Designing a nanobody against a ribbon-helix-helix protein

The chemical problem at this site is to cover a greasy patch while accommodating the charges around it. The target, a ribbon-helix-helix domain-containing protein from Caulobacteraceae, presents methionine, leucine and isoleucine on its helices, with acidic and basic side chains close by. The binder is a nanobody, numbered sequentially along its chain. All structures and binding effects here are computed rather than measured, and may be mistaken.

Target: MPGLKKRSLLLGGHATSVALEPEFWAVLEDMSAKRKTSLAKLIAAIDGERGDHLLASSCRLTALAYSLSVPERARGRSPKEQPPSKPDVAQT

Starting nanobody: DVQLVESGGGLVQAGGSLGLSCAASGTISSGDRVGWYRQAPGKQREMVATSWFKSITNYADSAKGRFTISRDNAKNTVYLQMNSLKPEDTAVYYCNYERYRFGSRATNYWGQGTQVTVSS

Here is the predicted structure of the unmutated complex.
Amino acid sequence: MPGLKKRSLLLGGHATSVALEPEFWAVLEDMSAKRKTSLAKLIAAIDGERGDHLLASSCRLTALAYSLSVPERARGRSPKEQPPSKPDVAQT
Amino acid sequence: DVQLVESGGGLVQAGGSLGLSCAASGTISSGDRVGWYRQAPGKQREMVATSWFKSITNYADSAKGRFTISRDNAKNTVYLQMNSLKPEDTAVYYCNYERYRFGSRATNYWGQGTQVTVSS
């Protein structure tokens, strides 16, 4: 399949095949690496929250939101990469 | 900007329970990591619990078996249920919301904190 890369993953004790374009795999791999977890664990977490959506669709939407900061909320704002962080000081 | 407001802190006797809440001004998605941190007087801030997707949680050793992080995406709210509280749990508890972007560094948001005091 030229456009899709198939991977077999063990999800909840069951072998499951997921086919995504390589660009989505790269994003999901980055996402799992930054959280120091496995790709399979990430895909299993997506699977557990997908409801009636197809797993591949939920994976693509997850990758899209992570890449473009596409908000799940009604209003989008451009994210700042390095906002100020002062968690132990009251702001005036 | 995402603003975070903690509530539910207070004074509780050792062995008791307390539930903390953190309300966010924006949508919390399963793909964003949320967490609770605490800082006791004279100590460094330490992680207590984190949640990335509902099923991926991580706890400090001092919290395992006693504390439970949860999230309600419909209410944009994160919770920390604390059971079997000990005087050593006395601290200011902070809510944290962490977002990564592909190809970018993490963005962290913090609340102002809520005091938890556990008396013997």

At the outset, the binder's CDR2 lays Trp52 and Phe53 over the patch around target Met31 and Leu42. In CDR3, Glu98 forms a salt bridge with target Arg35, and Phe102 pairs backbone to backbone with target Tyr66. Each round alters the parent sequence, the best design so far, and is judged against it. Substitutions are always in the binder.

As a result of p.Trp52Tyr, predicted affinity drops. This CDR2 tryptophan rests on target Met31, Arg35, Thr37 and Leu42, whereas the tyrosine variant cannot be placed reliably. A hydroxyl may be costly to bury in such greasy surroundings.

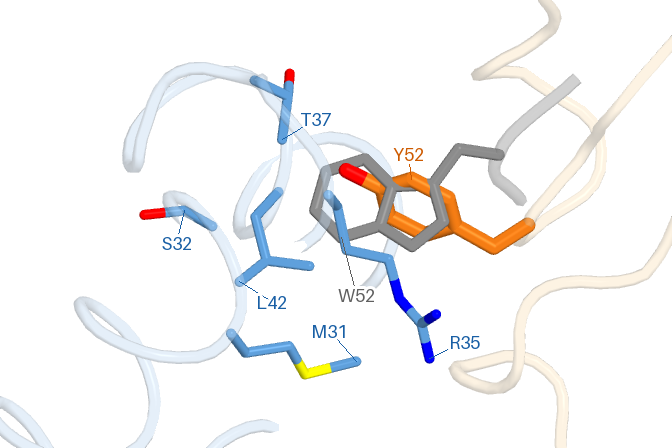
The p.Trp52Tyr site near target Met31, Arg35 and Leu42, with the old side chain gray, the new one orange and target residues blue. Here and below, any dashes link polar atoms that lie close in one sampled model; the text follows the consensus of the predictions, so the two can differ.

Upon p.Thr27Asp/p.Phe53Ile/p.Ser55Asp/p.Ala106Gly, the complex is predicted to form far less readily, and its geometry is uncertain. Of the replaced residues, only CDR2 Phe53 has substantial contacts, covering target Met31, Leu42, Ala45, Ile46 and Glu49. Losing that ring is one suspect, and bringing Asp55 near the target's acidic Glu49 is another.

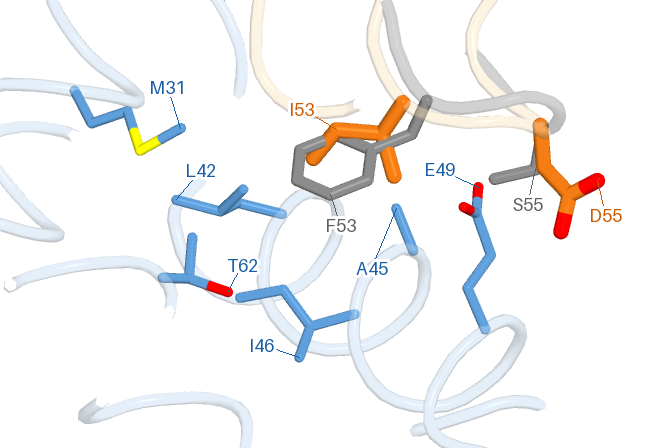
The p.Phe53Ile/p.Ser55Asp sites, overlaid on the parent pose, near target Leu42, Ile46 and Glu49.

The model suggests that p.Arg33Gln/p.Trp52Phe/p.Phe102Leu/p.Ser104Arg leaves affinity much higher than before. In CDR1, Arg33 sits close to the like charge of target Arg35; neutral Gln33 packs against it instead, plausibly relieving repulsion. Phe52 retains target Met31, Arg35 and Leu42, although Phe53 lets go of Met31 as the binder shifts. In CDR3, Leu102 preserves the backbone pairing, and Arg104 only grazes target Ser69. This round cannot apportion credit, and all four substitutions enter the parent sequence.

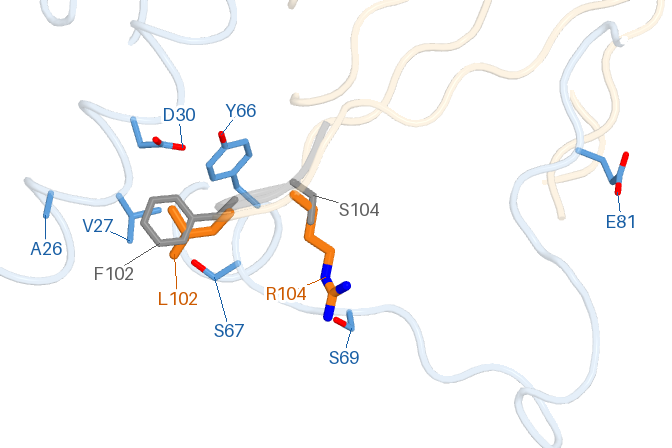
The p.Phe102Leu/p.Ser104Arg sites with target Asp30, Tyr66, Ser67 and Ser69.

With p.Arg101Tyr, we likely have a far poorer binder. This CDR3 arginine hydrogen-bonds to target Ser69. Tyrosine lies along target Ser69, Val70 and Pro71 and makes a backbone hydrogen bond to Lys34, but neighboring Leu102 loses its pairing with target Tyr66. The new contacts seem to come at the expense of the loop's seating.

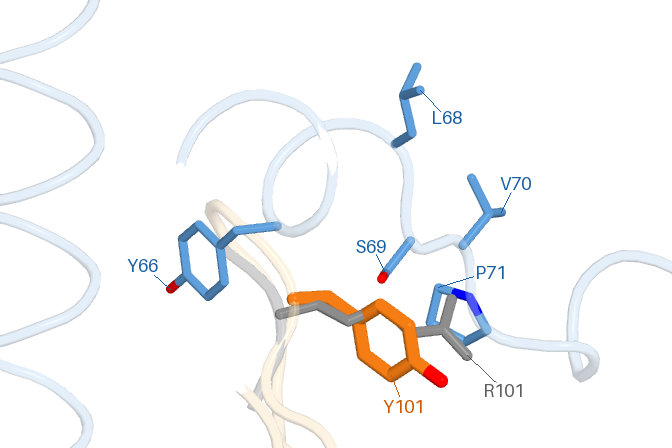
The p.Arg101Tyr site with target Tyr66, Ser69, Val70 and Pro71.

Variant p.Leu102Phe has decreased predicted affinity. Restoring the CDR3 ring keeps the contacts with target Asp30, Tyr66 and Ser67, including the backbone pairing, and even adds Val27. Those contacts do not explain the decline, but the reversion shows that the model prefers leucine in this background.

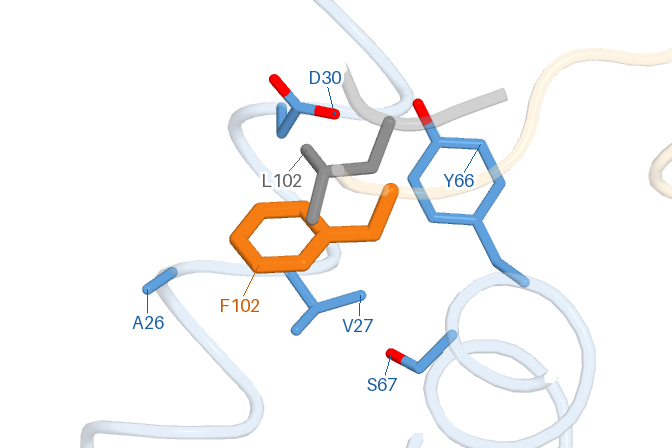
The p.Leu102Phe site with target Val27, Asp30, Tyr66 and Ser67.

For p.Arg99Trp, the model expects binding to fall. Arg99 of CDR3 only brushes target Arg35 and Val70, while tryptophan settles against Val70 and the binder moves. The added packing brings no net benefit, for reasons the contacts leave unclear.

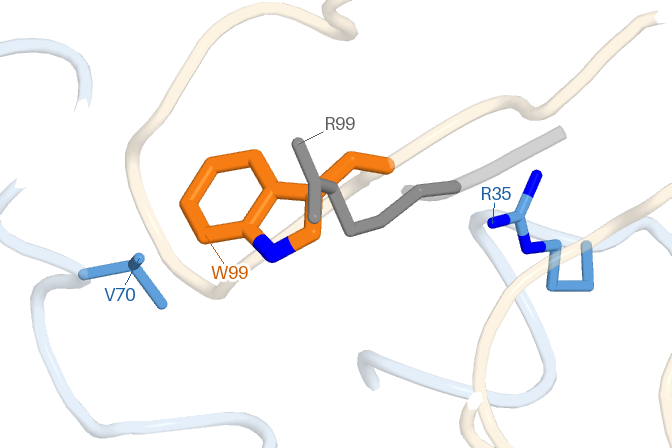
The p.Arg99Trp site with target Arg35 and Val70.

As a result of p.Leu102Ile, much predicted affinity is lost. The side chain leaves target Asp30, Tyr66 and Ser67 for Leu64 and Ala65, the backbone pairing disappears, and binder Ile56 picks up target Thr37. Isoleucine is as greasy as leucine, but it branches next to the backbone, which may hinder the conformation needed for pairing.

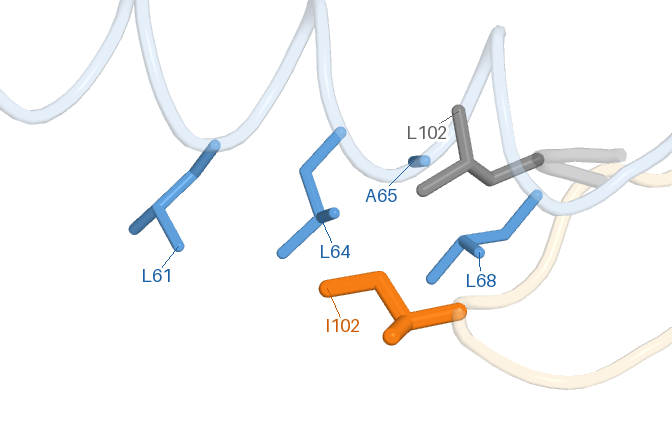
The p.Leu102Ile site, with the parent laid onto the new pose, near target Leu64 and Ala65.

Upon p.Lys54His, the modelled complex forms far less readily. Histidine keeps this CDR2 position's packing and backbone hydrogen bond with target Glu49 and adds a further hydrogen bond. However, the binder shifts, and Gln33 comes off target Arg35. Replacing a positive charge with a mostly neutral ring beside a glutamate may also cost attraction.

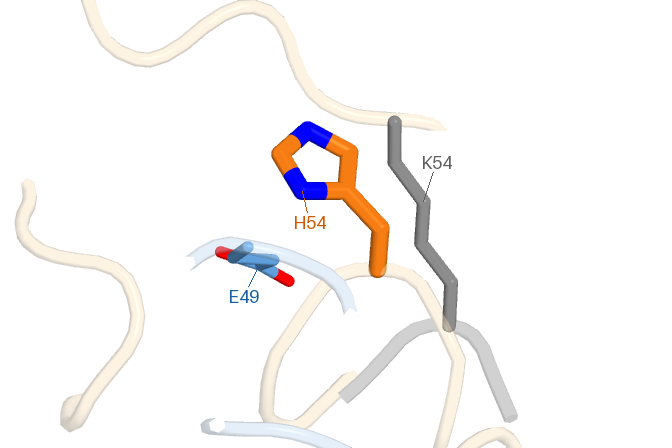
The p.Lys54His site with target Glu49.

The model suggests that p.Ser30Gly/p.Phe52Leu/p.Tyr100Leu/p.Leu102Phe leaves affinity lower than before. CDR1 loses the Ser30 hydrogen bond to target Glu49, and Leu52 falls short of target Leu42. In CDR3, position 100 leaves target Lys34 and Arg35 for Ala65, Tyr66 and Ser69, Phe102 moves to target Leu64, Ala65 and Leu68, and Glu98 loses its backbone hydrogen bond to Arg35. New contacts from binder Ile56 and Asn58 apparently do not compensate, and no single substitution can be blamed.

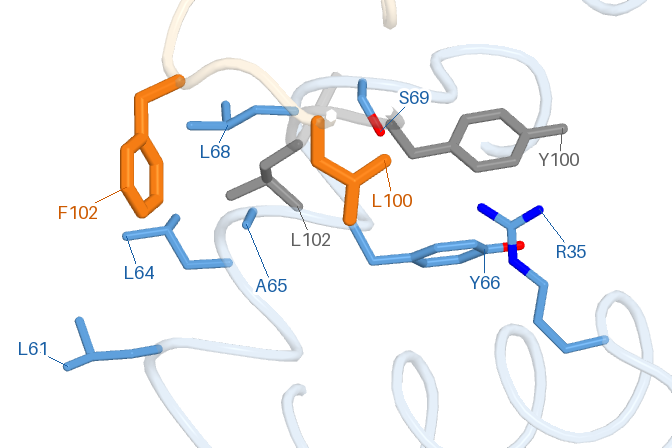
The p.Tyr100Leu/p.Leu102Phe sites, with the parent laid onto the new pose, near target Leu64, Ala65 and Tyr66.

With p.Ser30Ala/p.Phe52Tyr/p.Tyr100Lys/p.Asn108Arg, the design is likely a much poorer binder, and no dependable complex emerges. Tyrosine again brings a hydroxyl to the greasy patch, and Lys100 puts positive charge where the parent meets target Lys34 and Arg35. Either could contribute, as could losing the Ser30 hydroxyl.

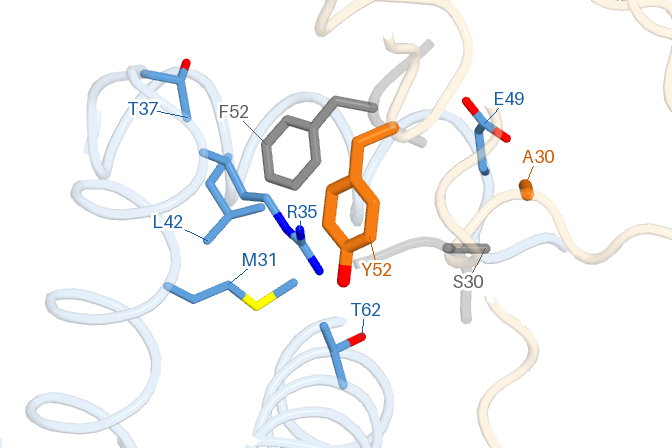
The p.Ser30Ala/p.Phe52Tyr sites with target Met31, Leu42 and Glu49.

Variant p.Phe52Gly/p.Tyr100Glu/p.Asn108Ser/p.Tyr109Trp has sharply decreased predicted affinity and no trustworthy placement. Glycine removes the ring covering target Met31 and Leu42. Glutamate might seem a match for target Lys34 and Arg35, but any benefit is hidden in this combination. CDR3 positions 108 and 109 have little or no contact to lose.

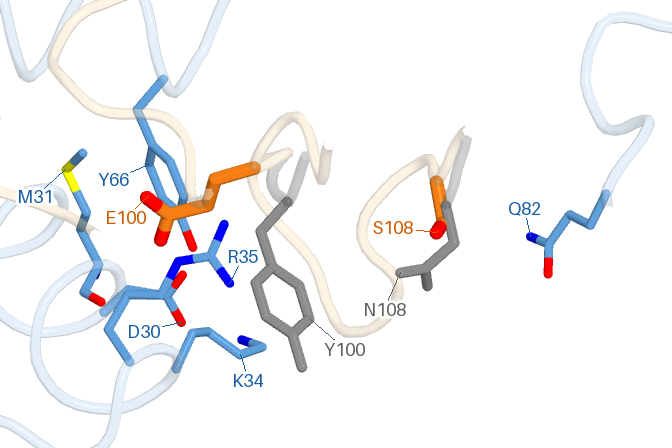
The p.Tyr100Glu/p.Asn108Ser sites, overlaid on the parent pose, near target Lys34, Arg35 and Gln82.

For p.Ser30Val/p.Phe52Glu/p.Leu102Ile/p.Thr107Asn, the model expects binding to fall steeply, and it cannot settle on an arrangement. Ile102 is already unfavorable alone, and Glu52 would set a carboxylate against target Met31 and Leu42. Val30 also cannot supply serine's side-chain hydrogen bond to target Glu49.

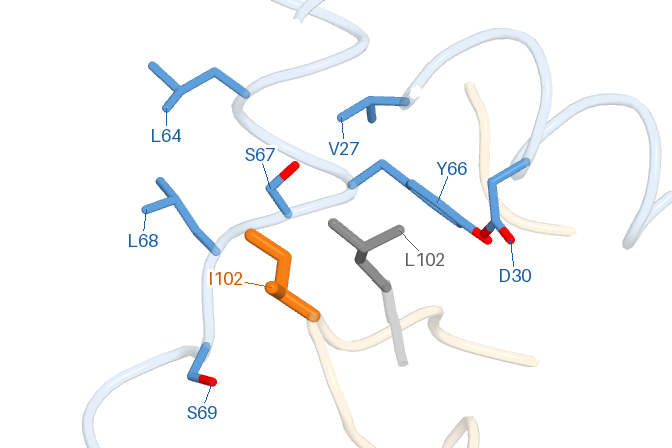
The p.Leu102Ile site, overlaid on the parent pose, near target Asp30, Tyr66 and Ser67.

As a result of p.Asp32Tyr/p.Phe53Trp/p.Ser55Tyr/p.Tyr100Lys, predicted affinity drops a long way, with the docking left uncertain. Larger side chains in CDR1 and CDR2 may crowd the interface, especially where Phe53 fits against target Leu42, Ala45 and Ile46. Lys100 could again be repelled by the target's basic pair.

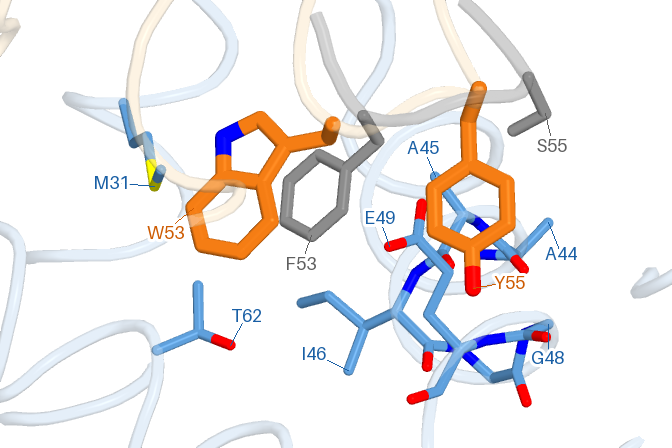
The p.Phe53Trp/p.Ser55Tyr sites, overlaid on the parent pose, near target Ala45, Ile46 and Glu49.

Upon p.Tyr100Leu, the complex is predicted to form more readily. Leucine gives up tyrosine's contact with target Tyr66 but stays against Lys34 and Arg35, whose long hydrocarbon stems can suit a nonpolar partner. Binder Arg101 gains a hydrogen bond to the backbone of target Ala65, so the smaller neighbor may let CDR3 seat better. This substitution, earlier part of an unfavorable combination, joins the parent sequence.

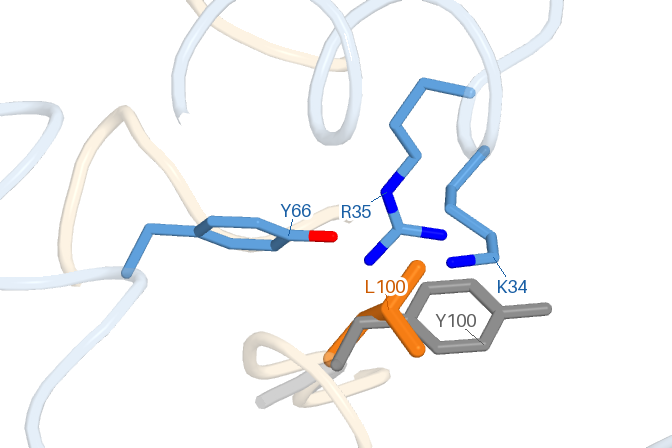
The p.Tyr100Leu site, with the previous binder laid onto the new pose, near target Lys34, Arg35 and Tyr66.

The model suggests that p.Ser55Asn/p.Arg101Ile/p.Arg104Lys/p.Arg105Gly leaves affinity far lower than before. Position 101 abandons target Ala65 and Tyr66 for Ser69, Val70 and Pro71, and Leu102 loses its backbone pairing. Binder Tyr109 gains a hydrogen bond to the backbone of target Glu72, while the other substituted positions make no lasting contact. The resemblance to p.Arg101Tyr points toward position 101, without proving it responsible.

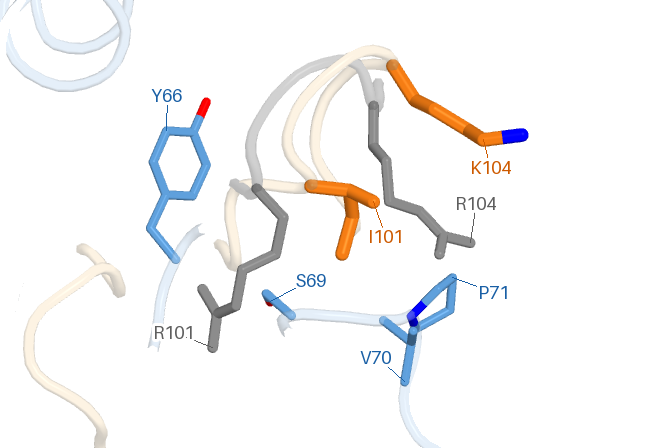
The p.Arg101Ile/p.Arg104Lys sites, with the parent laid onto the new pose, near target Ser69, Val70 and Pro71.

With p.Ser30Gly, the binder is likely on par with the parent sequence. The CDR1 hydrogen bond to target Glu49 goes, but binder Asn73 supplies one instead, and Leu100 reaches target Tyr66. That exchange may explain why serine is dispensable, though the parent keeps it.

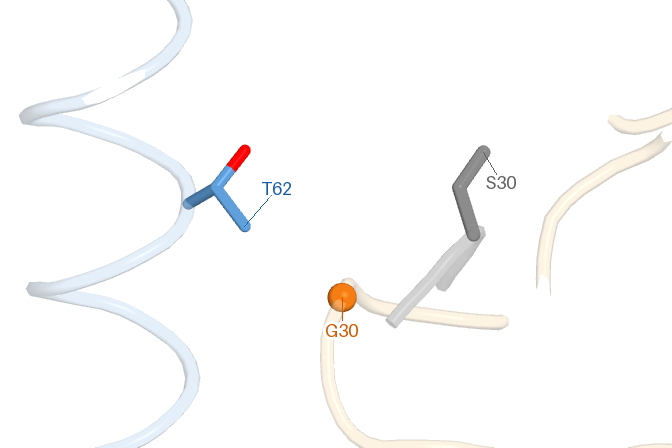
The p.Ser30Gly site, with the parent laid onto the new pose, near target Thr62.

Variant p.Leu102Pro has greatly decreased predicted affinity. Proline still touches target Tyr66 and Ser67 but loses Asp30 and the backbone pairing, and binder Arg101 releases target Ala65 and Tyr66. Proline has no amide hydrogen and constrains the backbone, and either feature could disrupt this pairing.

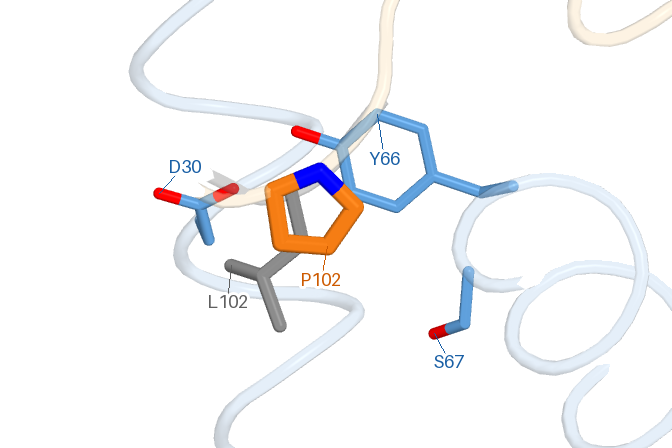
The p.Leu102Pro site, with the parent laid onto the new pose, near target Asp30, Tyr66 and Ser67.

For p.Arg104Gln, the model expects binding to hold about steady. A glancing contact with target Ser69 gives way to packing against Arg75. The charge at this peripheral CDR3 position therefore seems unnecessary, and the parent sequence stays unchanged.

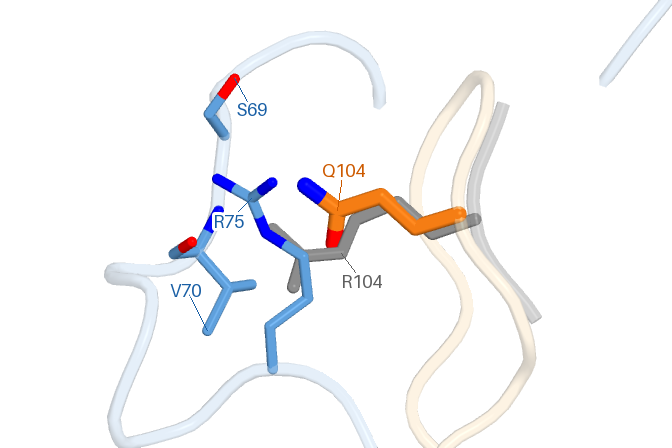
The p.Arg104Gln site, with the parent laid onto the new pose, near target Ser69 and Arg75.

As a result of p.Phe52Ile/p.Leu102Phe/p.Gly103Phe/p.Arg104Ser, a great deal of predicted affinity is lost. Ile52 keeps only target Arg35, and Phe102 moves to target Leu64, Ala65 and Leu68, with its altered neighbors skimming the surface. Glu98 loses its backbone hydrogen bond to Arg35, and Lys54 no longer packs against target Glu49. Gln33 and Ile56 find new contacts, but disturbing CDR2 and CDR3 together seems to outweigh them.

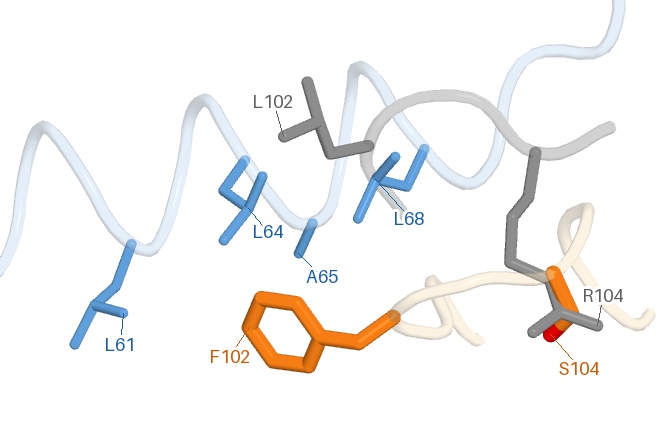
The p.Leu102Phe/p.Arg104Ser sites, with the parent laid onto the new pose, near target Leu64, Ala65 and Leu68.

The best design overall carries p.Arg33Gln/p.Trp52Phe/p.Tyr100Leu/p.Phe102Leu/p.Ser104Arg. It is predicted to bind far better than the starting nanobody, with a confidently modelled interface.

Final nanobody: DVQLVESGGGLVQAGGSLGLSCAASGTISSGDQVGWYRQAPGKQREMVATSFFKSITNYADSAKGRFTISRDNAKNTVYLQMNSLKPEDTAVYYCNYERLRLGRRATNYWGQGTQVTVSS

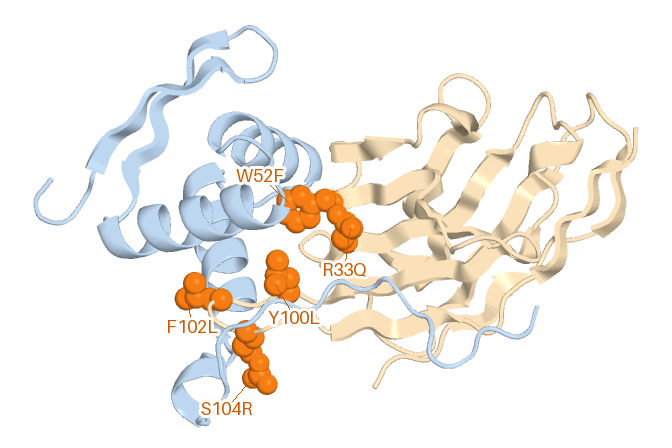
The whole final complex, with the target pale blue, the binder pale orange and side chains that differ from the start as orange spheres.

For this target, the predictions favor nonpolar rings at binder positions 52 and 53, with phenylalanines covering target Met31, Leu42, Ala45 and Ile46, Ile56 alongside, and Lys54 against target Glu49. Around target Arg35, the favored design has neutral Gln33, acidic Glu98 and compact, nonpolar Leu100, although the glutamine is never tested alone. Further along CDR3, the predictions favor Arg101 reaching the backbone of target Ala65 and Leu102 pairing with the backbone of Tyr66. Framework Arg45 and Trp110 add contacts around target Pro87, while positions 30 and 104 allow some latitude.

The predictions discourage tyrosine at 52, histidine at 54, tryptophan at 99, tyrosine at 101, and phenylalanine, isoleucine or proline at 102. Smaller or charged residues at 52, replacements at 53 and charges at 100 also look risky, though only on the evidence of combinations. Above all, they favor preserving the CDR3 backbone pairing and the covered greasy patch over collecting extra contacts.